Target, the transcriptional regulator MraZ from Chromatiaceae (possibly a single domain of it): MFRGTQLLNVDAKGRLAIPASQRSLLAEYCDSKLIVTADLQRCLIVYPEPHFAEVERKLNAMPTFAEATRVLQRILIGYATAVQPDAQGRILLSPSQRDFAGIGKQVALVGVGNRYELWDQGAWQEKLREAETFDLESLANDPATADFSL

Starting design, a minibinder of 71 residues: SNMTPAEKRVRAQRIKSEMNTLLDRLVELNDQDEAEGGRDGEAAARRAAEKERLGEELETLAAELLAVVAS

This is the structural model for those sequences.
Amino acid sequence: MFRGTQLLNVDAKGRLAIPASQRSLLAEYCDSKLIVTADLQRCLIVYPEPHFAEVERKLNAMPTFAEATRVLQRILIGYATAVQPDAQGRILLSPSQRDFAGIGKQVALVGVGNRYELWDQGAWQEKLREAETFDLESLANDPATADFSL
Amino acid sequence: SNMTPAEKRVRAQRIKSEMNTLLDRLVELNDQDEAEGGRDGEAAARRAAEKERLGEELETLAAELLAVVAS
Repeated sequence: MFRGTQLLNVDAKGRLAIPASQRSLLAEYCDSKLIVTADLQRCLIVYPEPHFAEVERKLNAMPTFAEATRVLQRILIGYATAVQPDAQGRILLSPSQRDFAGIGKQVALVGVGNRYELWDQGAWQEKLREAETFDLESLANDPATADFSL
Repeated sequence: SNMTPAEKRVRAQRIKSEMNTLLDRLVELNDQDEAEGGRDGEAAARRAAEKERLGEELETLAAELLAVVAS
């Protein structure tokens, strides 16, 4: 559903304008109700609200005794904010979200199927350079990537 | 051995994918418990045993994920 990469500006208040093509899609798909949260890899995730509800169900089903589980919940749920685009199509990234993800003046909005990822522009460029040097044979042997059809 | 940033990212994604598969199953078992209410005691016991195994595996994967991300 969500595809491609777009570079967006973040204003002084921490807002970014969702592109018009994506706003129409989000209005129809989830009534423009979105959740922004943090990911362990130091980016932000923008979920349609129904998809985040599934994430919460899964996290709540995990055993809560382990420290690792509590860390995951703290990041994925504790950073989560509900947002809706304003009249200018903008959503707010909280100060703590921007600090966690190292987000400055520009972000890459990356569609990854059922959600978006938000990366600081510099961090995104670093990821692209890593891809150029990545060992493709090591990736092909990874079970997660081995499921991808050619 | 030392992993590159790209190798760490791939391994983290693999762990997340495995966790997501286990979590899908765990949620399914919880839904079955809600629907059946324990009317078949043997089936309920089998679901409880599977949920315990999934929980242990999830804890291991979660700890591994944090270690990869922190390294």

The site on MraZ combined nonpolar and charged surfaces. Loop residues L40, M62, P63 and A66, with helical A61, A68 and V71, formed a largely hydrophobic patch. The target also presented D39 on a strand, R57, K58, K127 and E130 on helices, and F134 in a loop. The binder met this surface with two helices. The first ran from target F134, past D39, to R57 and K58, while the second lay against P63, A66, A68, V71 and L40.

Every structure here was computed, and every statement about binding is an inference from those models, with no measurement behind it. Each mutant was made from the running best, initially the starting design, and compared with it.

## Mutant 1: N30Y/L58M

Both positions had only marginal contact with the target: binder N30, in the first helix, grazed target A61, and binder L58, in the second, grazed target M62. The double mutant underperformed in silico and was set aside. It could not be placed on the target with confidence, so its contacts were unknown. The bulky tyrosine or the flexible methionine may have fitted poorly, but their effects could not be separated.

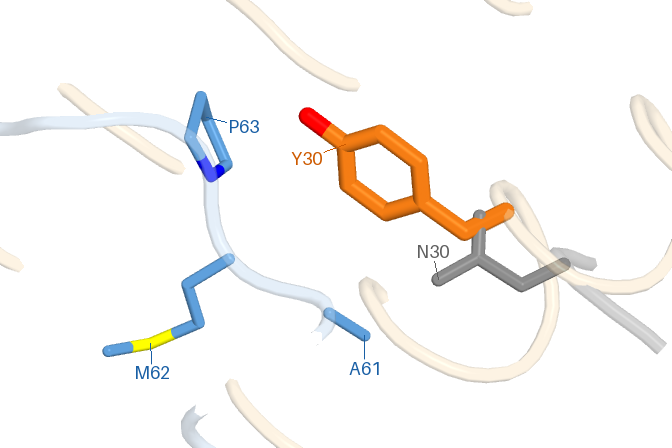
Binder mutation N30Y beside target A61, M62 and P63, with the old side chain in gray, the new one in orange and target residues in blue. These views use one predicted model apiece and draw its polar contacts as dashes; a bond that most other predictions lack is treated as absent in the text.

## Mutant 2: V10P

Early in the first helix, binder V10 packed against target F134, L139 and D142. Predicted affinity was essentially unchanged with proline, and the starting design remained the running best. P10 kept the contact with F134 but lost those with L139 and D142, which suggested that these contributed little. Proline usually disturbs a helix, and its tolerance here may have reflected a position fairly near the helix's beginning.

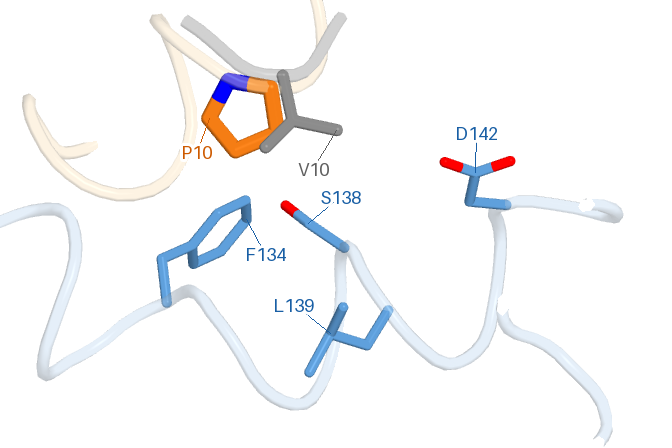
Binder mutation V10P with target F134, S138, L139 and D142.

## Mutant 3: K16H

Binder K16, in the first helix, formed a salt bridge with target D39. With histidine in its place, predicted affinity decreased, and the lysine stayed. No reliable complex emerged. Histidine is shorter than lysine and mostly uncharged at neutral pH, so it probably could not supply the reach and positive charge that pairing with D39 required.

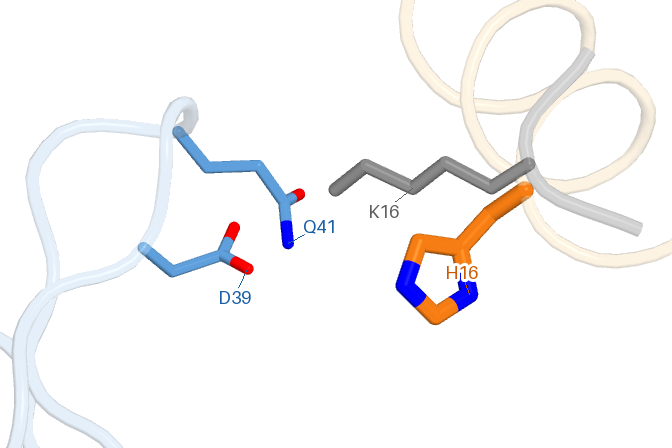
Binder mutation K16H with target D39 and Q41.

## Mutant 4: V27I

Further along the first helix, binder V27 rested against target K58, whose long hydrocarbon stem can serve as a packing surface. The isoleucine mutant ranked lower and was dropped. Its placement on the target was uncertain. Isoleucine retains the branching and hydrophobicity of valine and is only one carbon larger, so space may have been tight, although there were no contacts to confirm this.

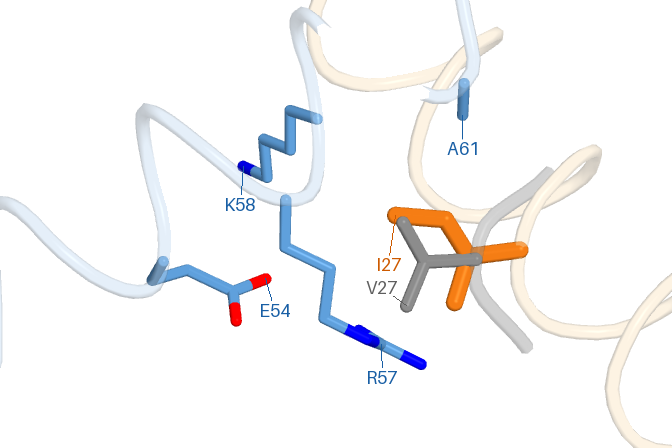
Binder mutation V27I with target E54, R57, K58 and A61.

## Mutant 5: A6H/V27E

These mutations lay toward opposite ends of the first helix, where binder A6 packed on target F134 and binder V27 on target K58. Together they underperformed the running best in silico, and neither was kept. The model gave no trustworthy binding arrangement. A glutamate near K58 might seem attractive, but it was both longer and more polar than the valine it replaced. Poor tolerance of larger residues at position 27 would also fit V27I, though the histidine could equally have been responsible.

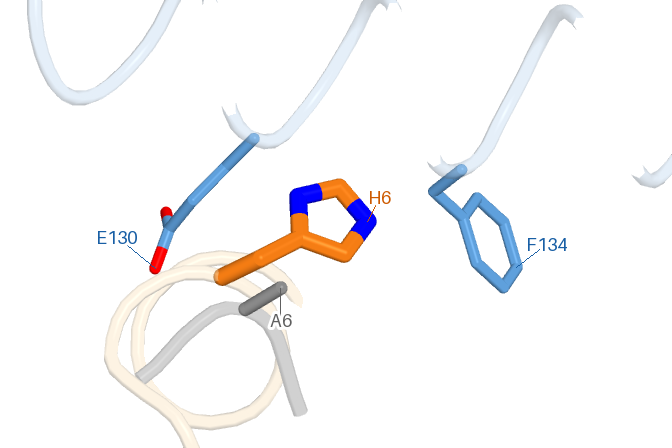
Binder mutation A6H with target E130 and F134.

## Mutant 6: P5V

Binder P5, at the start of the first helix, only brushed target E130. The valine mutant ranked about level with the running best and was not adopted. V5 did pack against E130, but a nonpolar contact with a charged residue at the rim of the site presumably had little to offer.

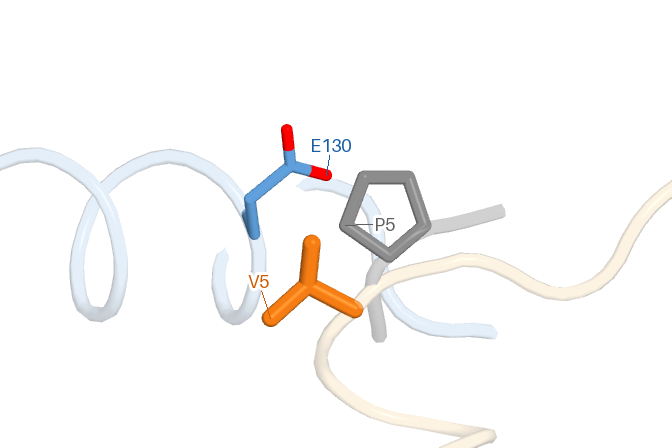
Binder mutation P5V with target E130.

## Mutant 7: E59V

In the second helix, binder E59 lay against target P63 and A66. Substituting valine increased predicted affinity, and this mutant became the running best. V59 preserved both contacts and added one with target F65. The side chains of this loop segment are nonpolar and offered the glutamate no complementary charge. Valine probably suited them because it presented a hydrophobic surface without the cost of drawing a carboxylate away from water.

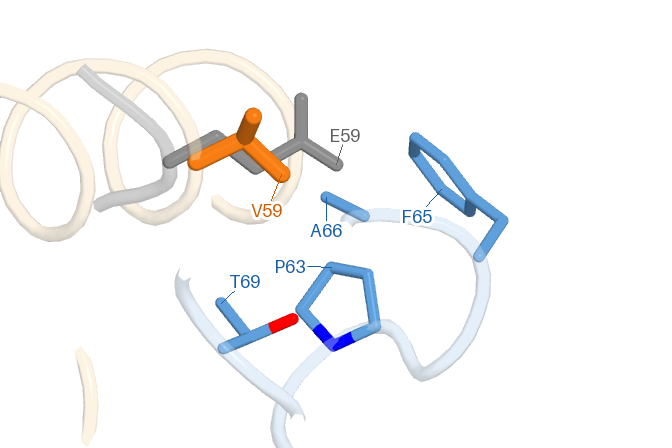
Binder mutation E59V with target P63, F65, A66 and T69.

## Mutant 8: A6L/V69N

Binder A6 packed on target F134, while binder V69, near the end of the second helix, packed on target L40. This pair outperformed the E59V design in silico, and both mutations were carried forward. L6 touched target E130 as well as F134, and N69 remained against L40. Leucine may have covered the aromatic ring better than alanine did, but neither mutation was tested alone, so the credit could not be assigned. The result did show that position 6 could hold a larger residue and position 69 a polar one.

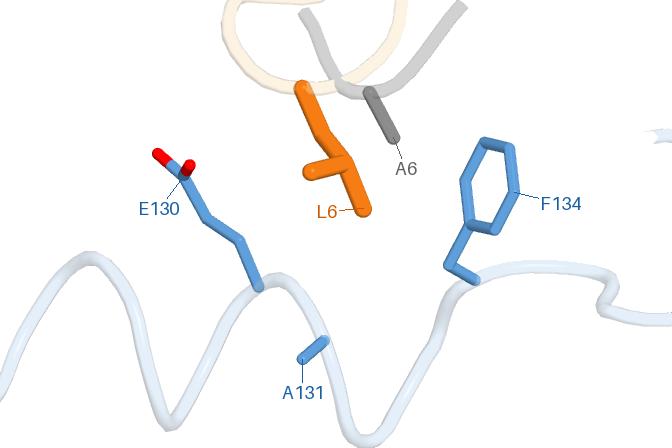
Binder mutation A6L with target E130, A131 and F134.

## Mutant 9: L23E

Binder L23, in the middle of the first helix, packed against target K58 and M62. Predicted affinity decreased sharply with glutamate, and the mutation was discarded. The complex could no longer be modelled with confidence. The leucine had probably made an important hydrophobic contact with the methionine and the lysine stem, and any attraction to the charge of K58 seemed insufficient to offset placing a carboxylate there.

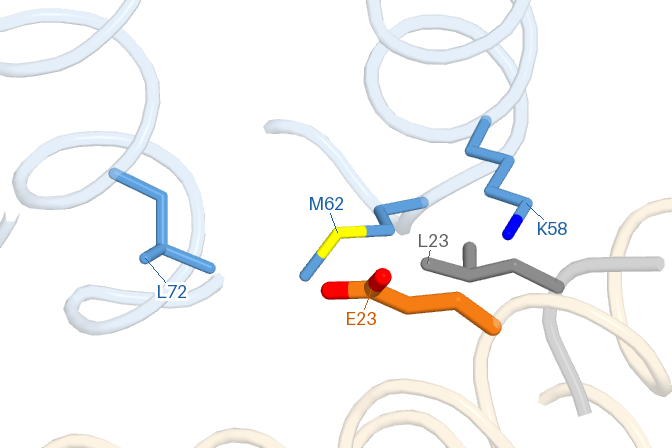
Binder mutation L23E with target K58, M62 and L72.

## Mutant 10: L58V

In the running best, binder L58 made only glancing contact with target T69. The valine mutant ranked far higher and took over as the running best. V58 packed against target M62, and the first helix changed its contacts too: binder V27 gained target R57, while binder L26 lost target A61. Shortening the side chain may therefore have let the whole binder settle more favorably. A preference for a compact residue would be consistent with the earlier L58M result, although that mutation had not been tested alone.

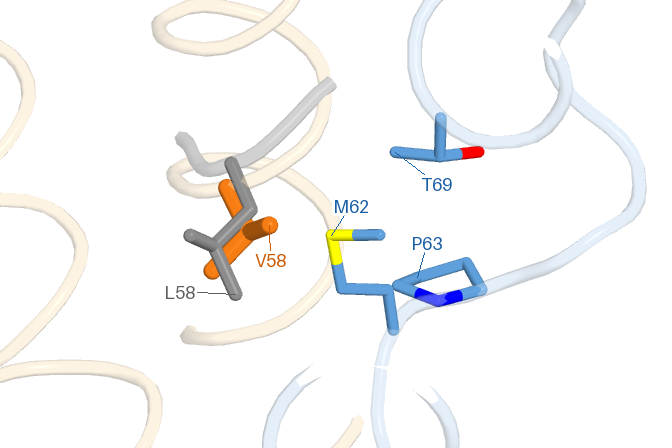
Binder mutation L58V with target M62, P63 and T69.

## Mutant 11: R9N

Binder R9, in the first helix, sat close to target K127, a potentially repulsive pairing of positive charges. Its replacement by asparagine underperformed by a wide margin in silico, so the arginine was retained. No dependable model of the complex was obtained, and the contacts in the running best did not explain the loss. In the starting design, R9 had also packed on K127 and formed a salt bridge with target E130, so its length and charge may still have been useful. Asparagine is also less favorable in a helix.

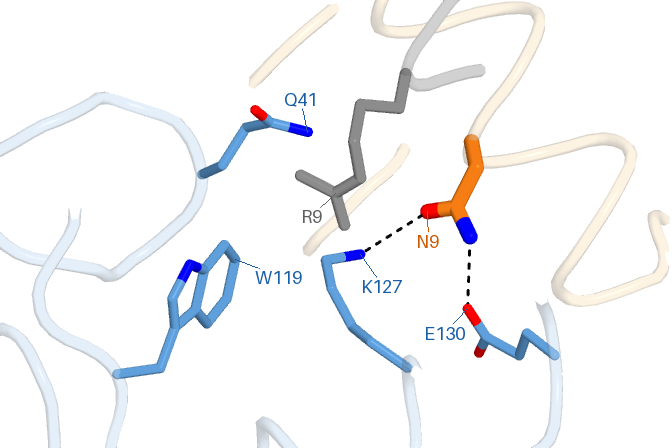
Binder mutation R9N with target Q41, W119, K127 and E130.

## Mutant 12: L66T

From the second helix, binder L66 packed against target L40, A68 and V71. Threonine brought a large decrease in predicted affinity and was rejected. T66 just skimmed L40 and A68 and no longer reached V71. The shorter, more polar side chain most likely left this hydrophobic patch poorly covered.

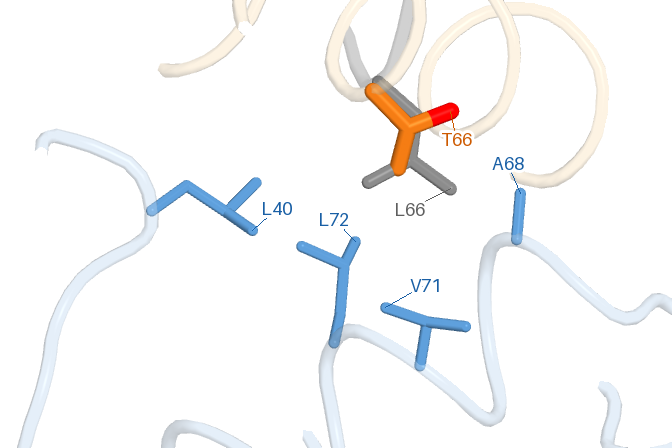
Binder mutation L66T with target L40, A68, V71 and L72.

## Mutant 13: A12M/R14Q

Both mutations fell in the first helix, where binder A12 had no consistent target contact and binder R14 packed on target A144. The double mutant ranked higher and became the running best. M12 reached target L40 and Q41, whereas Q14 had no persistent contact with the target. New packing by the long methionine was a plausible source of the gain, but its effect was not isolated. The contact with A144 appeared dispensable in this combination.

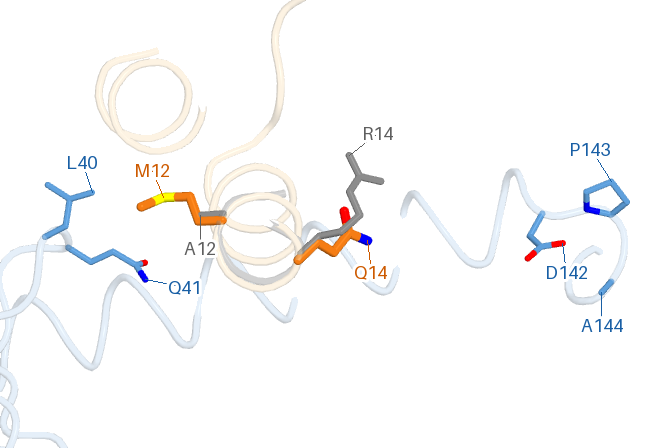
Binder mutations R14Q and A12M with target L40, Q41, D142, P143 and A144.

## Mutant 14: D31E/V58N

Binder D31, late in the first helix, formed a salt bridge with target R57, and binder V58 by now packed on target M62 and P63. This mutant ranked far lower, and both mutations were left behind. E31 maintained the salt bridge. N58 still touched M62 but lost P63, and binder A62 lost a contact with target T69. A polar amide against the nonpolar loop was the likelier problem, though a cost from the longer acid at position 31 could not be excluded.

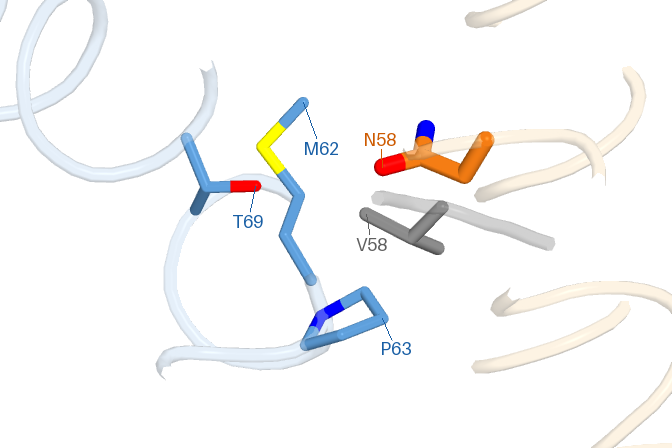
Binder mutation V58N with target M62, P63 and T69.

## Mutant 15: D24T

Binder D24, in the first helix, was paired with target K58 in a salt bridge. Predicted affinity increased with threonine, and the mutation joined the running best. T24 made only faint contact with K58, so the contacts did not account for the improvement. Exposed salt bridges often contribute little, since both charges must give up some of their interaction with water, and this one was apparently unnecessary.

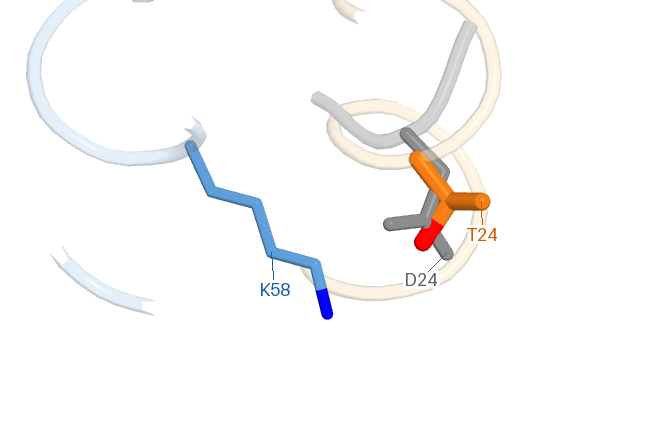
Binder mutation D24T with target K58.

## Mutant 16: L65F

Binder L65, in the second helix, packed against target L40 and L72. The phenylalanine mutant underperformed in silico, leaving the running best unchanged. The new ring touched the same target leucines, and binder M19 gained a contact with L72, so no loss of contacts explained the result. The large, rigid ring may simply have matched this surface less well than leucine.

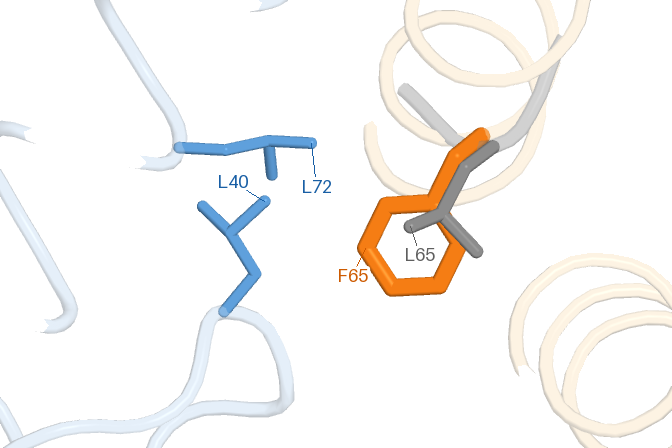
Binder mutation L65F with target L40 and L72.

## The final design and the preferences of the site

The best design overall was mutant 15, which carried A6L/A12M/R14Q/D24T/L58V/E59V/V69N. It ranked far higher than the starting design, and its interface was predicted with confidence.

Final sequence: SNMTPLEKRVRMQQIKSEMNTLLTRLVELNDQDEAEGGRDGEAAARRAAEKERLGEEVVTLAAELLAVNAS

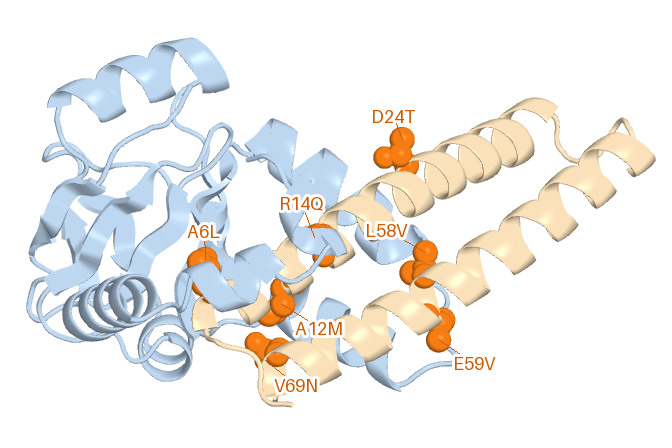
The whole final complex, with the target in pale blue, the binder in pale orange and the side chains that differ from the start as orange spheres.

The predictions favored an interface built on aliphatic side chains of the appropriate size. On the binder's second helix, these were compact valines at 58 and 59 against the target loop from M62 to A66, leucine at 65 against L40 and L72, and leucine at 66 against L40, A68 and V71. On the first helix, they were leucine at 23 against target K58 and M62, and valine at 27 against R57 and K58. Binder L6 on target F134 and binder M12 on target L40 and Q41 were also compatible with improvement, though each arrived with a second mutation.

Among charged binder residues, the models favored keeping K16 opposite target D39 and R9 near target K127 and E130. The salt bridge from binder D31 to target R57 and the hydrogen bond from binder N20 to target K58 persisted, but their value was never tested separately. An acid at binder position 24 was not needed, and positions 5 and 10 each tolerated the substitution tried. The predictions argued against charged or polar replacements at binder positions 23, 59, 66 and probably 58, and against extra bulk at 27, 58 and 65.